Side-chain changes in a minibinder against a DUF551 domain-containing protein

The target was a DUF551 domain-containing protein.

Target sequence: MNHVRDRLKQYKDEYSKYGKYDGLYVADVLEMLEQLKDDLEQDEKENGWIPVGERMPDPDKYIAILLDNCDIPAIGRYTVDDEGGGTFRVGDQDESFLELNLFVNAWMPLPELYKED

Starting binder: SNKKLSRLFFRFFDILFNDSSDSYKKFSRLMKDLTKLADDEKDPIIAAGIRKVAALMIEIFTKAVPLRN

The two are predicted to dock like this:
């Protein structure tokens, strides 16, 4: 929602700052709406990712993990040990991303599985 | 000029920006007003453009404001 909210604030501020302009033509409105649509699509790609600084996932559920300096997300889990320490682990392995010098930036729930028909 | 279209466009912003419990009702009224503007327009090219505005607003609204139970 950041890109859409920023765009809406920009347009509202421009309109409010200059008062009532001579009105927008249909072409202007269409262009502005297409910009909002593009911003919404960008926010959808970025929305769903939860920064690790904001909140941690429920333990032991498979999740998508976004790693720093990697072009594709990974699959993994968040685990909590007996002493309360938490770490992100690779897939269904015991190995952590940290042990591989990979740093978890964000996570998100996995999408629903594909269903035929 | 297109003062009426501009007011409807910024009404859309108020609906999106102010996430309230009556957003669906306000959007439904906005769509009715926008459709009337298109129906009243004598230039068919402009009327078609206004209907495209409505279609885009529906697309944005359904993605940006979740439906309520």
């Amino acid at each position: 929602m950041n890109h859409v909210r920023d765009r809406l604030k920009q347009y509202k501020d421009e309109y409010s700052k200059y008062g009532k302009y001579d009105g927008l033509y249909v072409a202007d409105v269409l262009e502005m709406l297409e910009q909002l649509k593009d911003d919404l699509e960008q926010d959808e790609k970025e929305n769903g990712w939860i920064p690790v600084g904001e909140r941690m996932p429920d333990p032991d559920k498979y999740i998508a993990i976004l790693l720093d300096n990697c072009d594709i997300p990974a699959i993994g889990r968040y685990t909590v040990d007996d002493e309360g320490g938490g770490t992100f682990r690779v897939g269904d392995q015991d190995e952590s991303f940290l042990e591989l010098n990979l740093f978890v930036n964000a996570w998100m729930p996995l999408p629903e599985l594909y269903k035929e028909d | 000029s297109n003062k009426k279209l501009s007011r409807l466009f910024f009404r859309f912003f108020d609906i999106l920006f102010n996430d309230s419990s009556d957003s669906y009702k306000k959007f439904s009224r906005l769509m009715k007003d926008l459709t009337k503007l298109a129906d009243d327009e004598k230039d068919p090219i402009i009327a078609a453009g206004i209907r495209k505005v409505a279609a885009l607003m529906i697309e944005i609204f359904t993605k940006a404001v979740p439906l309520r139970n």

All structures and binding effects described here were predicted by computer, and none was measured in a laboratory.

Step 1. V53L was made in the starting design, the first reference (the best design so far, on which each step was built). In the binder's third helix, V53 lay against target V29, L30 and L33. Swapping in leucine was predicted to weaken binding, and the change was dropped. Leucine touched the same residues, but contacts shifted elsewhere: among other differences, binder F17 left target L8, and binder E59 lost its salt bridge to target K37. Leucine's shape may have disturbed how the helices sat.

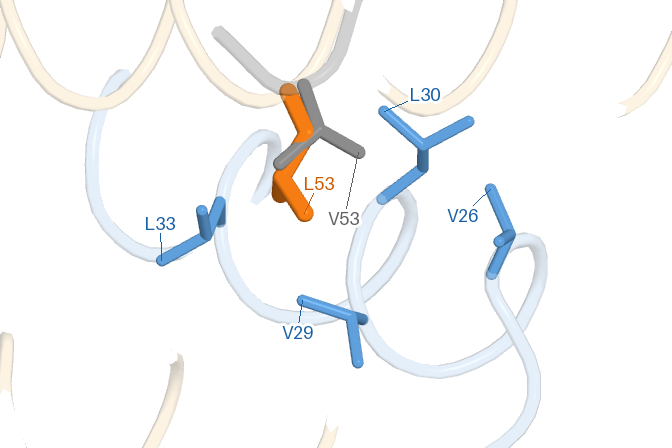
V53L, with the old side chain in gray, the new one in orange, and target V26, V29, L30 and L33 in blue. Each close-up shows one of several predicted models, with close polar atoms joined by dashes; the text goes by what most predictions agree on, which may be fewer bonds.

Step 2. E59D shortened a third-helix glutamate that rested against target K37 and formed a salt bridge with it. The variant was expected to bind about as tightly as the reference, so E59 stayed. Aspartate lost the packing but kept the bridge, suggesting that the extra length mattered little.

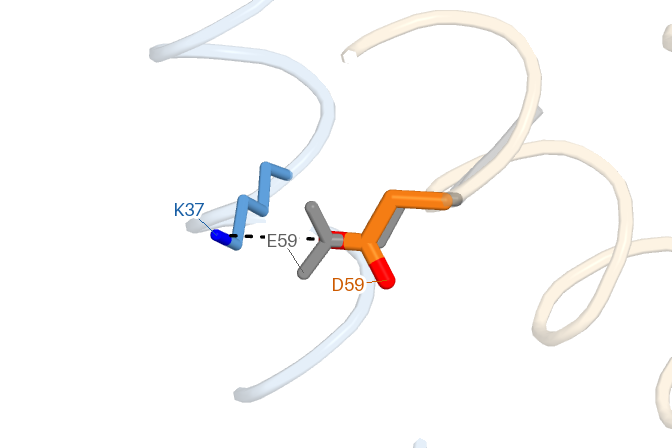
E59D beside target K37.

Step 3. D14E lengthened an aspartate in the binder's first helix that only grazed target K12. The modelled binder held the target about as avidly as the reference, and the change was not kept. Glutamate also just brushed K12, so its longer reach apparently added nothing.

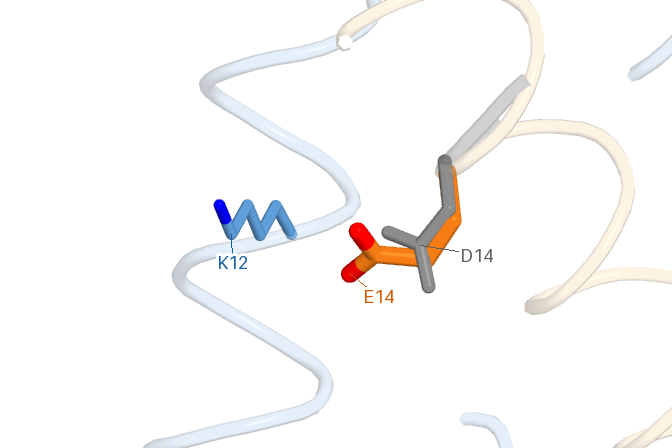
D14E beside target K12.

Step 4. I60K replaced a third-helix isoleucine that sat against target L33 and K37. Introducing lysine was predicted to leave a far weaker binder, and I60 remained. The complex could not be modelled reliably, so the new contacts were unknown. A likely cause was the cost of pushing a charged group against hydrophobic target L33, away from water.

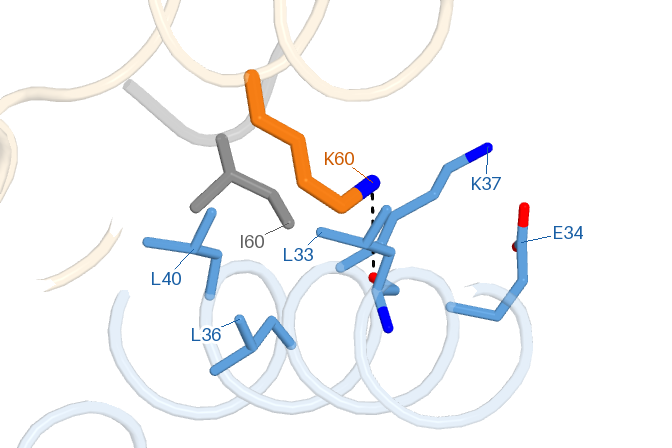
I60K with target L33, E34, L36, K37 and L40.

Step 5. K63R changed a third-helix lysine that leaned on target L40. This variant was expected to bind more tightly than the reference, and took its place. Arginine kept the L40 contact and formed a salt bridge with target E44, while binder F10 and L67 gained contacts with target Y11 and M1, respectively. Its longer side chain and broad charged tip probably reached E44 more easily than lysine could.

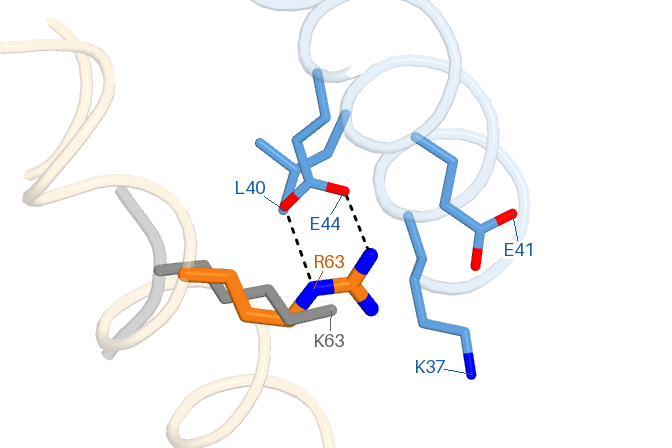
K63R with target K37, L40, E41 and E44.

Step 6. F17H altered a first-helix phenylalanine that touched target R5 and L8. With histidine, the binder was computed to bind about as avidly as the reference, which was retained. The smaller, more polar ring only skimmed L8, hinting that the phenylalanine had offered little net benefit.

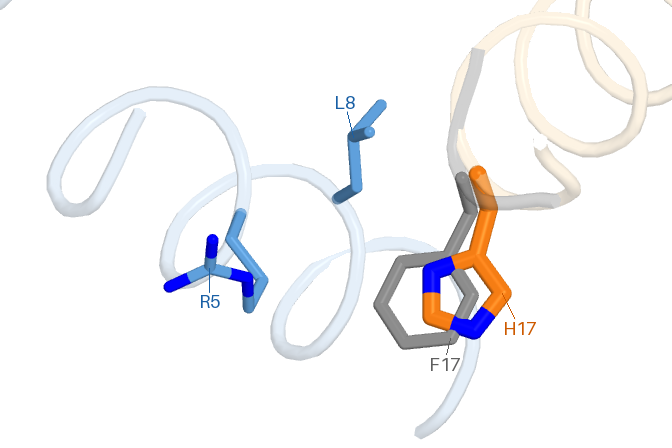
F17H near target R5 and L8.

Step 7. V53T put a hydroxyl in place of a methyl on the valine facing target V29, L30 and L33. The swap was predicted to leave a roughly equal binder and was set aside. Threonine kept only the L33 contact. Its valine-like shape may have preserved the overall fit despite the reduced packing.

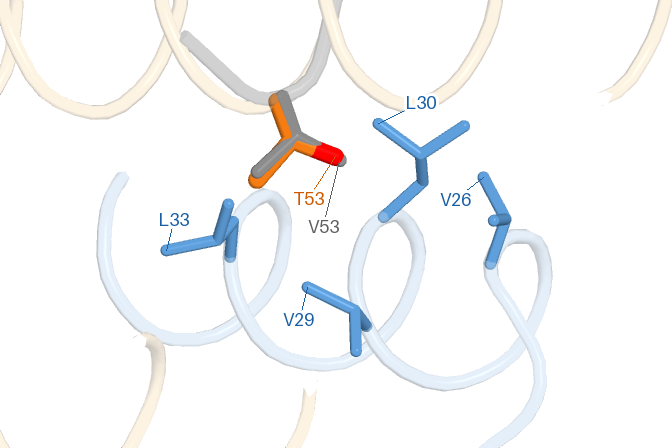
V53T among target V26, V29, L30 and L33.

Step 8. F17L exchanged the first-helix ring lying against target R5 and L8 for a branched aliphatic side chain. The variant was expected to bind more tightly, and it became the reference. Leucine touched the same residues, so the contacts alone did not explain the gain; it may have fitted there more comfortably than a rigid ring.

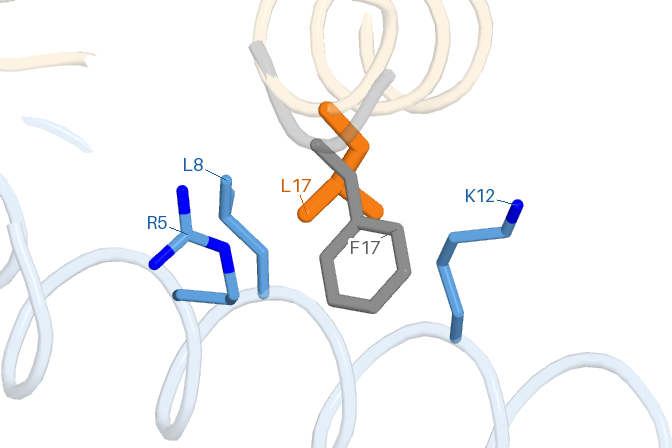
F17L near target R5, L8 and K12.

Step 9. L17E replaced that leucine, which met target R5 and L8, with an acid. The resulting binder was predicted to bind about as avidly as the reference, so L17 stayed. Glutamate packed against target L8 and K12 and formed a salt bridge with K12. The charge pair plausibly made up for the loss of hydrophobic surface.

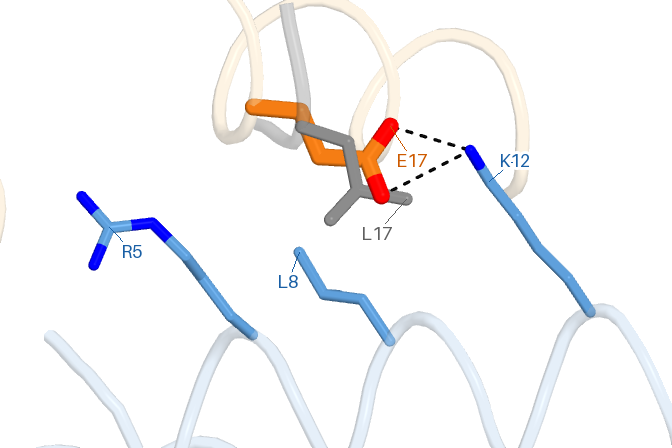
L17E near target R5, L8 and K12.

Step 10. F13V shrank a first-helix residue that spanned target L8, Y11 and L36. Swapping in valine gave a stronger predicted binder, the new reference. Valine touched only L8, but binder F9 traded target L24 for Y11, and binder N2 gained target G23 and Y25, while binder S1 and L67 lost contacts. Removing the ring may have let the first helix settle better, even though position 13 itself touched less.

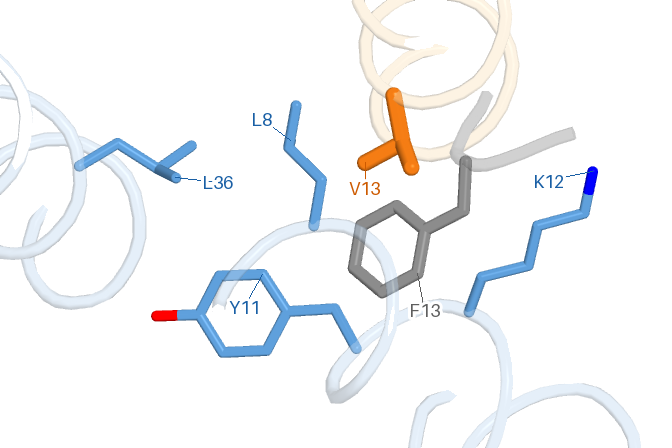
F13V with target L8, Y11, K12 and L36.

Step 11. N2E placed a charge near the start of the first helix, where asparagine lay along target loop residues G23, L24 and Y25. The variant was expected to bind about as tightly as the reference and was not adopted. Glutamate scarcely reached G23, while binder L67 gained target D43 and E44. Either the loop contacts were worth little or the distant gains offset them.

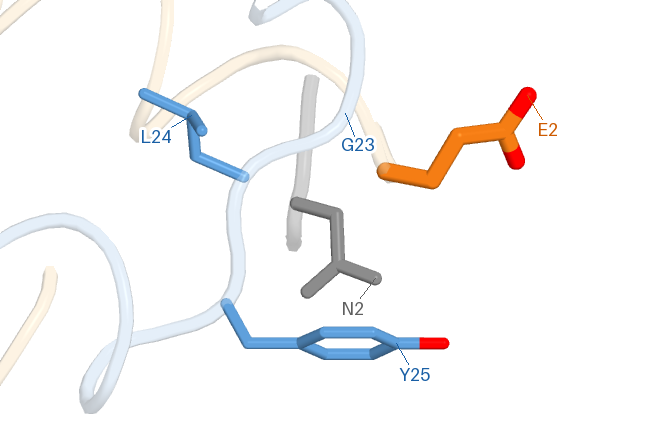
N2E beside target G23, L24 and Y25.

Step 12. K52S trimmed a third-helix lysine that rested on target L30. The serine-bearing binder was modelled as binding about as avidly as the reference, and K52 remained. Serine hardly touched L30, and binder L17 picked up target K12. The lysine's packing seemed dispensable.

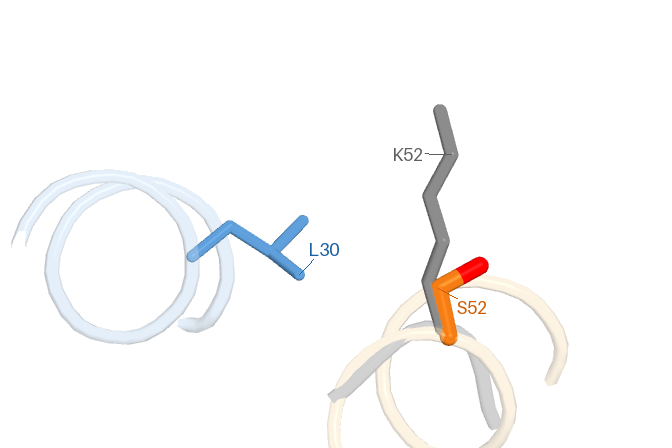
K52S beside target L30.

Step 13. F12Y added a hydroxyl to a first-helix ring in contact with target L33. Tyrosine was predicted to make a similarly good binder and was not carried forward. The ring still met L33, and the hydroxyl presumably found room without adding anything useful.

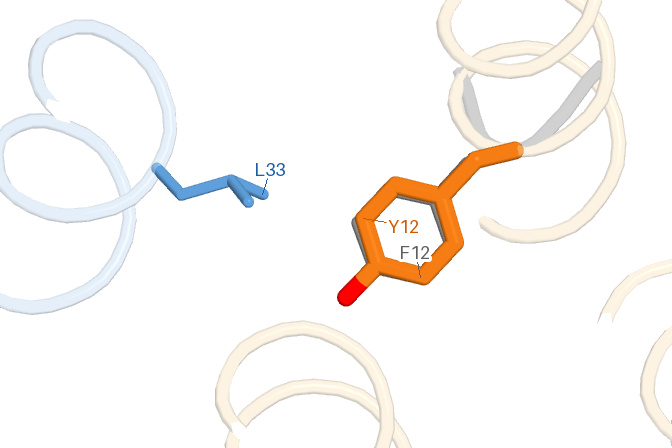
F12Y beside target L33.

Step 14. K52E reversed the charge of the binder lysine lying on target L30. Expected binding was about as tight as that of the reference, which stood. Glutamate kept the L30 contact, and binder L67 gained target E44 and N47. Together with K52S, this suggested that charge mattered little here.

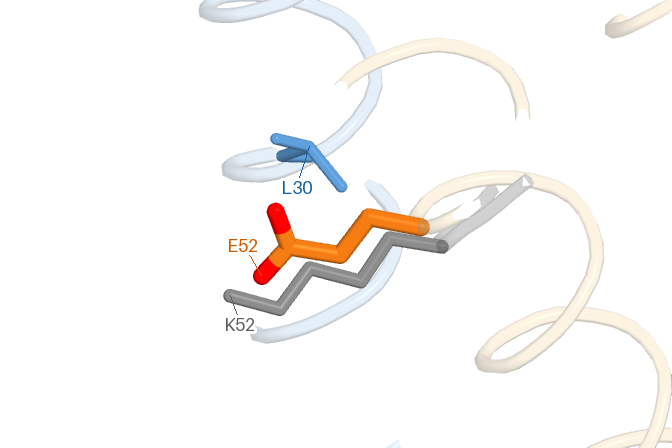
K52E beside target L30.

Step 15. S6L replaced a first-helix serine that hydrogen-bonded to the backbone of target Y21, G23 and L24. With leucine, the binder was predicted to bind less avidly than the reference, so S6 was kept. Leucine packed against target Y15 and L24, but the hydrogen bonds disappeared and binder N2 lost target G23. Hydrophobic contact probably could not repay the loop backbone for losing its polar partner.

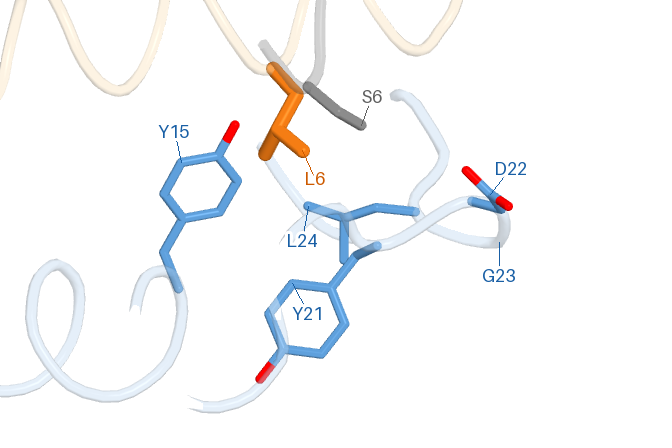
S6L with target Y15, Y21, D22, G23 and L24.

Step 16. I50V shortened a third-helix isoleucine at the fringe of target V26. The swap left predicted binding about the same and was not retained. Valine was similarly remote from V26, which probably explained the tolerance; new contacts from binder L67 to target D43 and E44 brought no evident benefit.

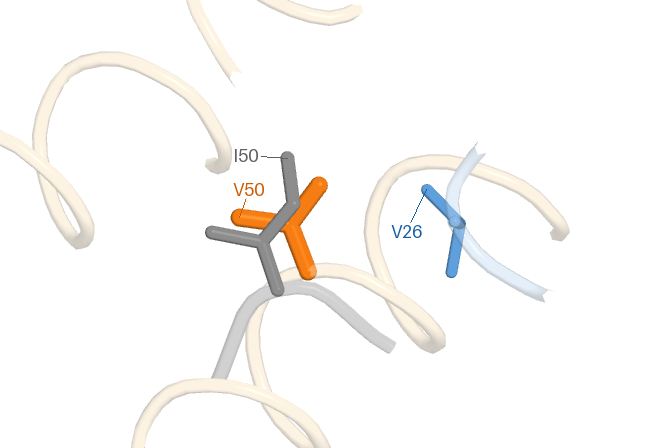
I50V near target V26.

Step 17. V53F put a large ring where the binder's valine met target V29, L30 and L33. The variant was expected to bind about as tightly as the reference, so V53 stayed. Phenylalanine kept those contacts and added target V26, while binder L5 shifted from target V29 to Y25 and binder L17 gained target K12. Size alone therefore seemed a poor explanation for V53L, although that change was made in an earlier reference.

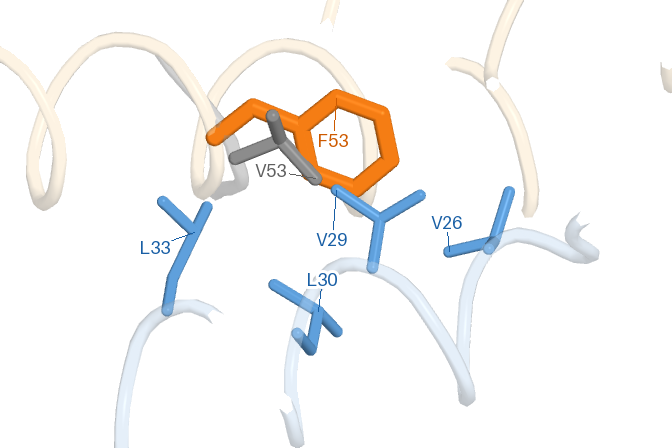
V53F among target V26, V29, L30 and L33.

The best design overall carried K63R, F17L and F13V. It was predicted to bind far more strongly than the start, and its interface was modelled with confidence.

Final binder: SNKKLSRLFFRFVDILLNDSSDSYKKFSRLMKDLTKLADDEKDPIIAAGIRKVAALMIEIFTRAVPLRN

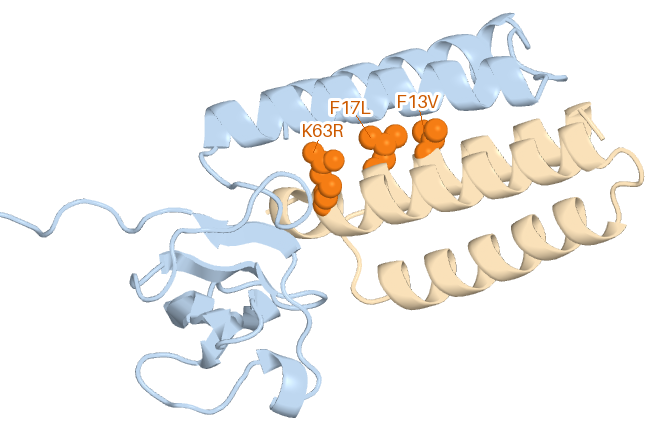
The final complex, with the target in pale blue, the binder in pale orange, and the side chains changed by F13V, F17L and K63R as orange spheres.

The predictions favored a binder whose first and third helices covered the target's hydrophobic helical surface. Binder F9, F12, V53, L56, M57 and I60 gathered around target L33, though F9, L56 and M57 were never varied. Near target L8, valine was preferred to phenylalanine at binder position 13, and leucine to phenylalanine at 17, where glutamate did about as well as leucine. Around this core, the favored polar residues were a serine at 6 for the target's loop backbone and an arginine at 63 for target E44, while either acid at 59 paired with target K37.

Binder positions 2, 12, 14, 50 and 52 tolerated the changes tried, and 53 accepted threonine or phenylalanine. The predictions argued against leucine at 53, against trading the hydrogen bonds of S6 for hydrophobic bulk, and most strongly against a charged lysine in place of I60.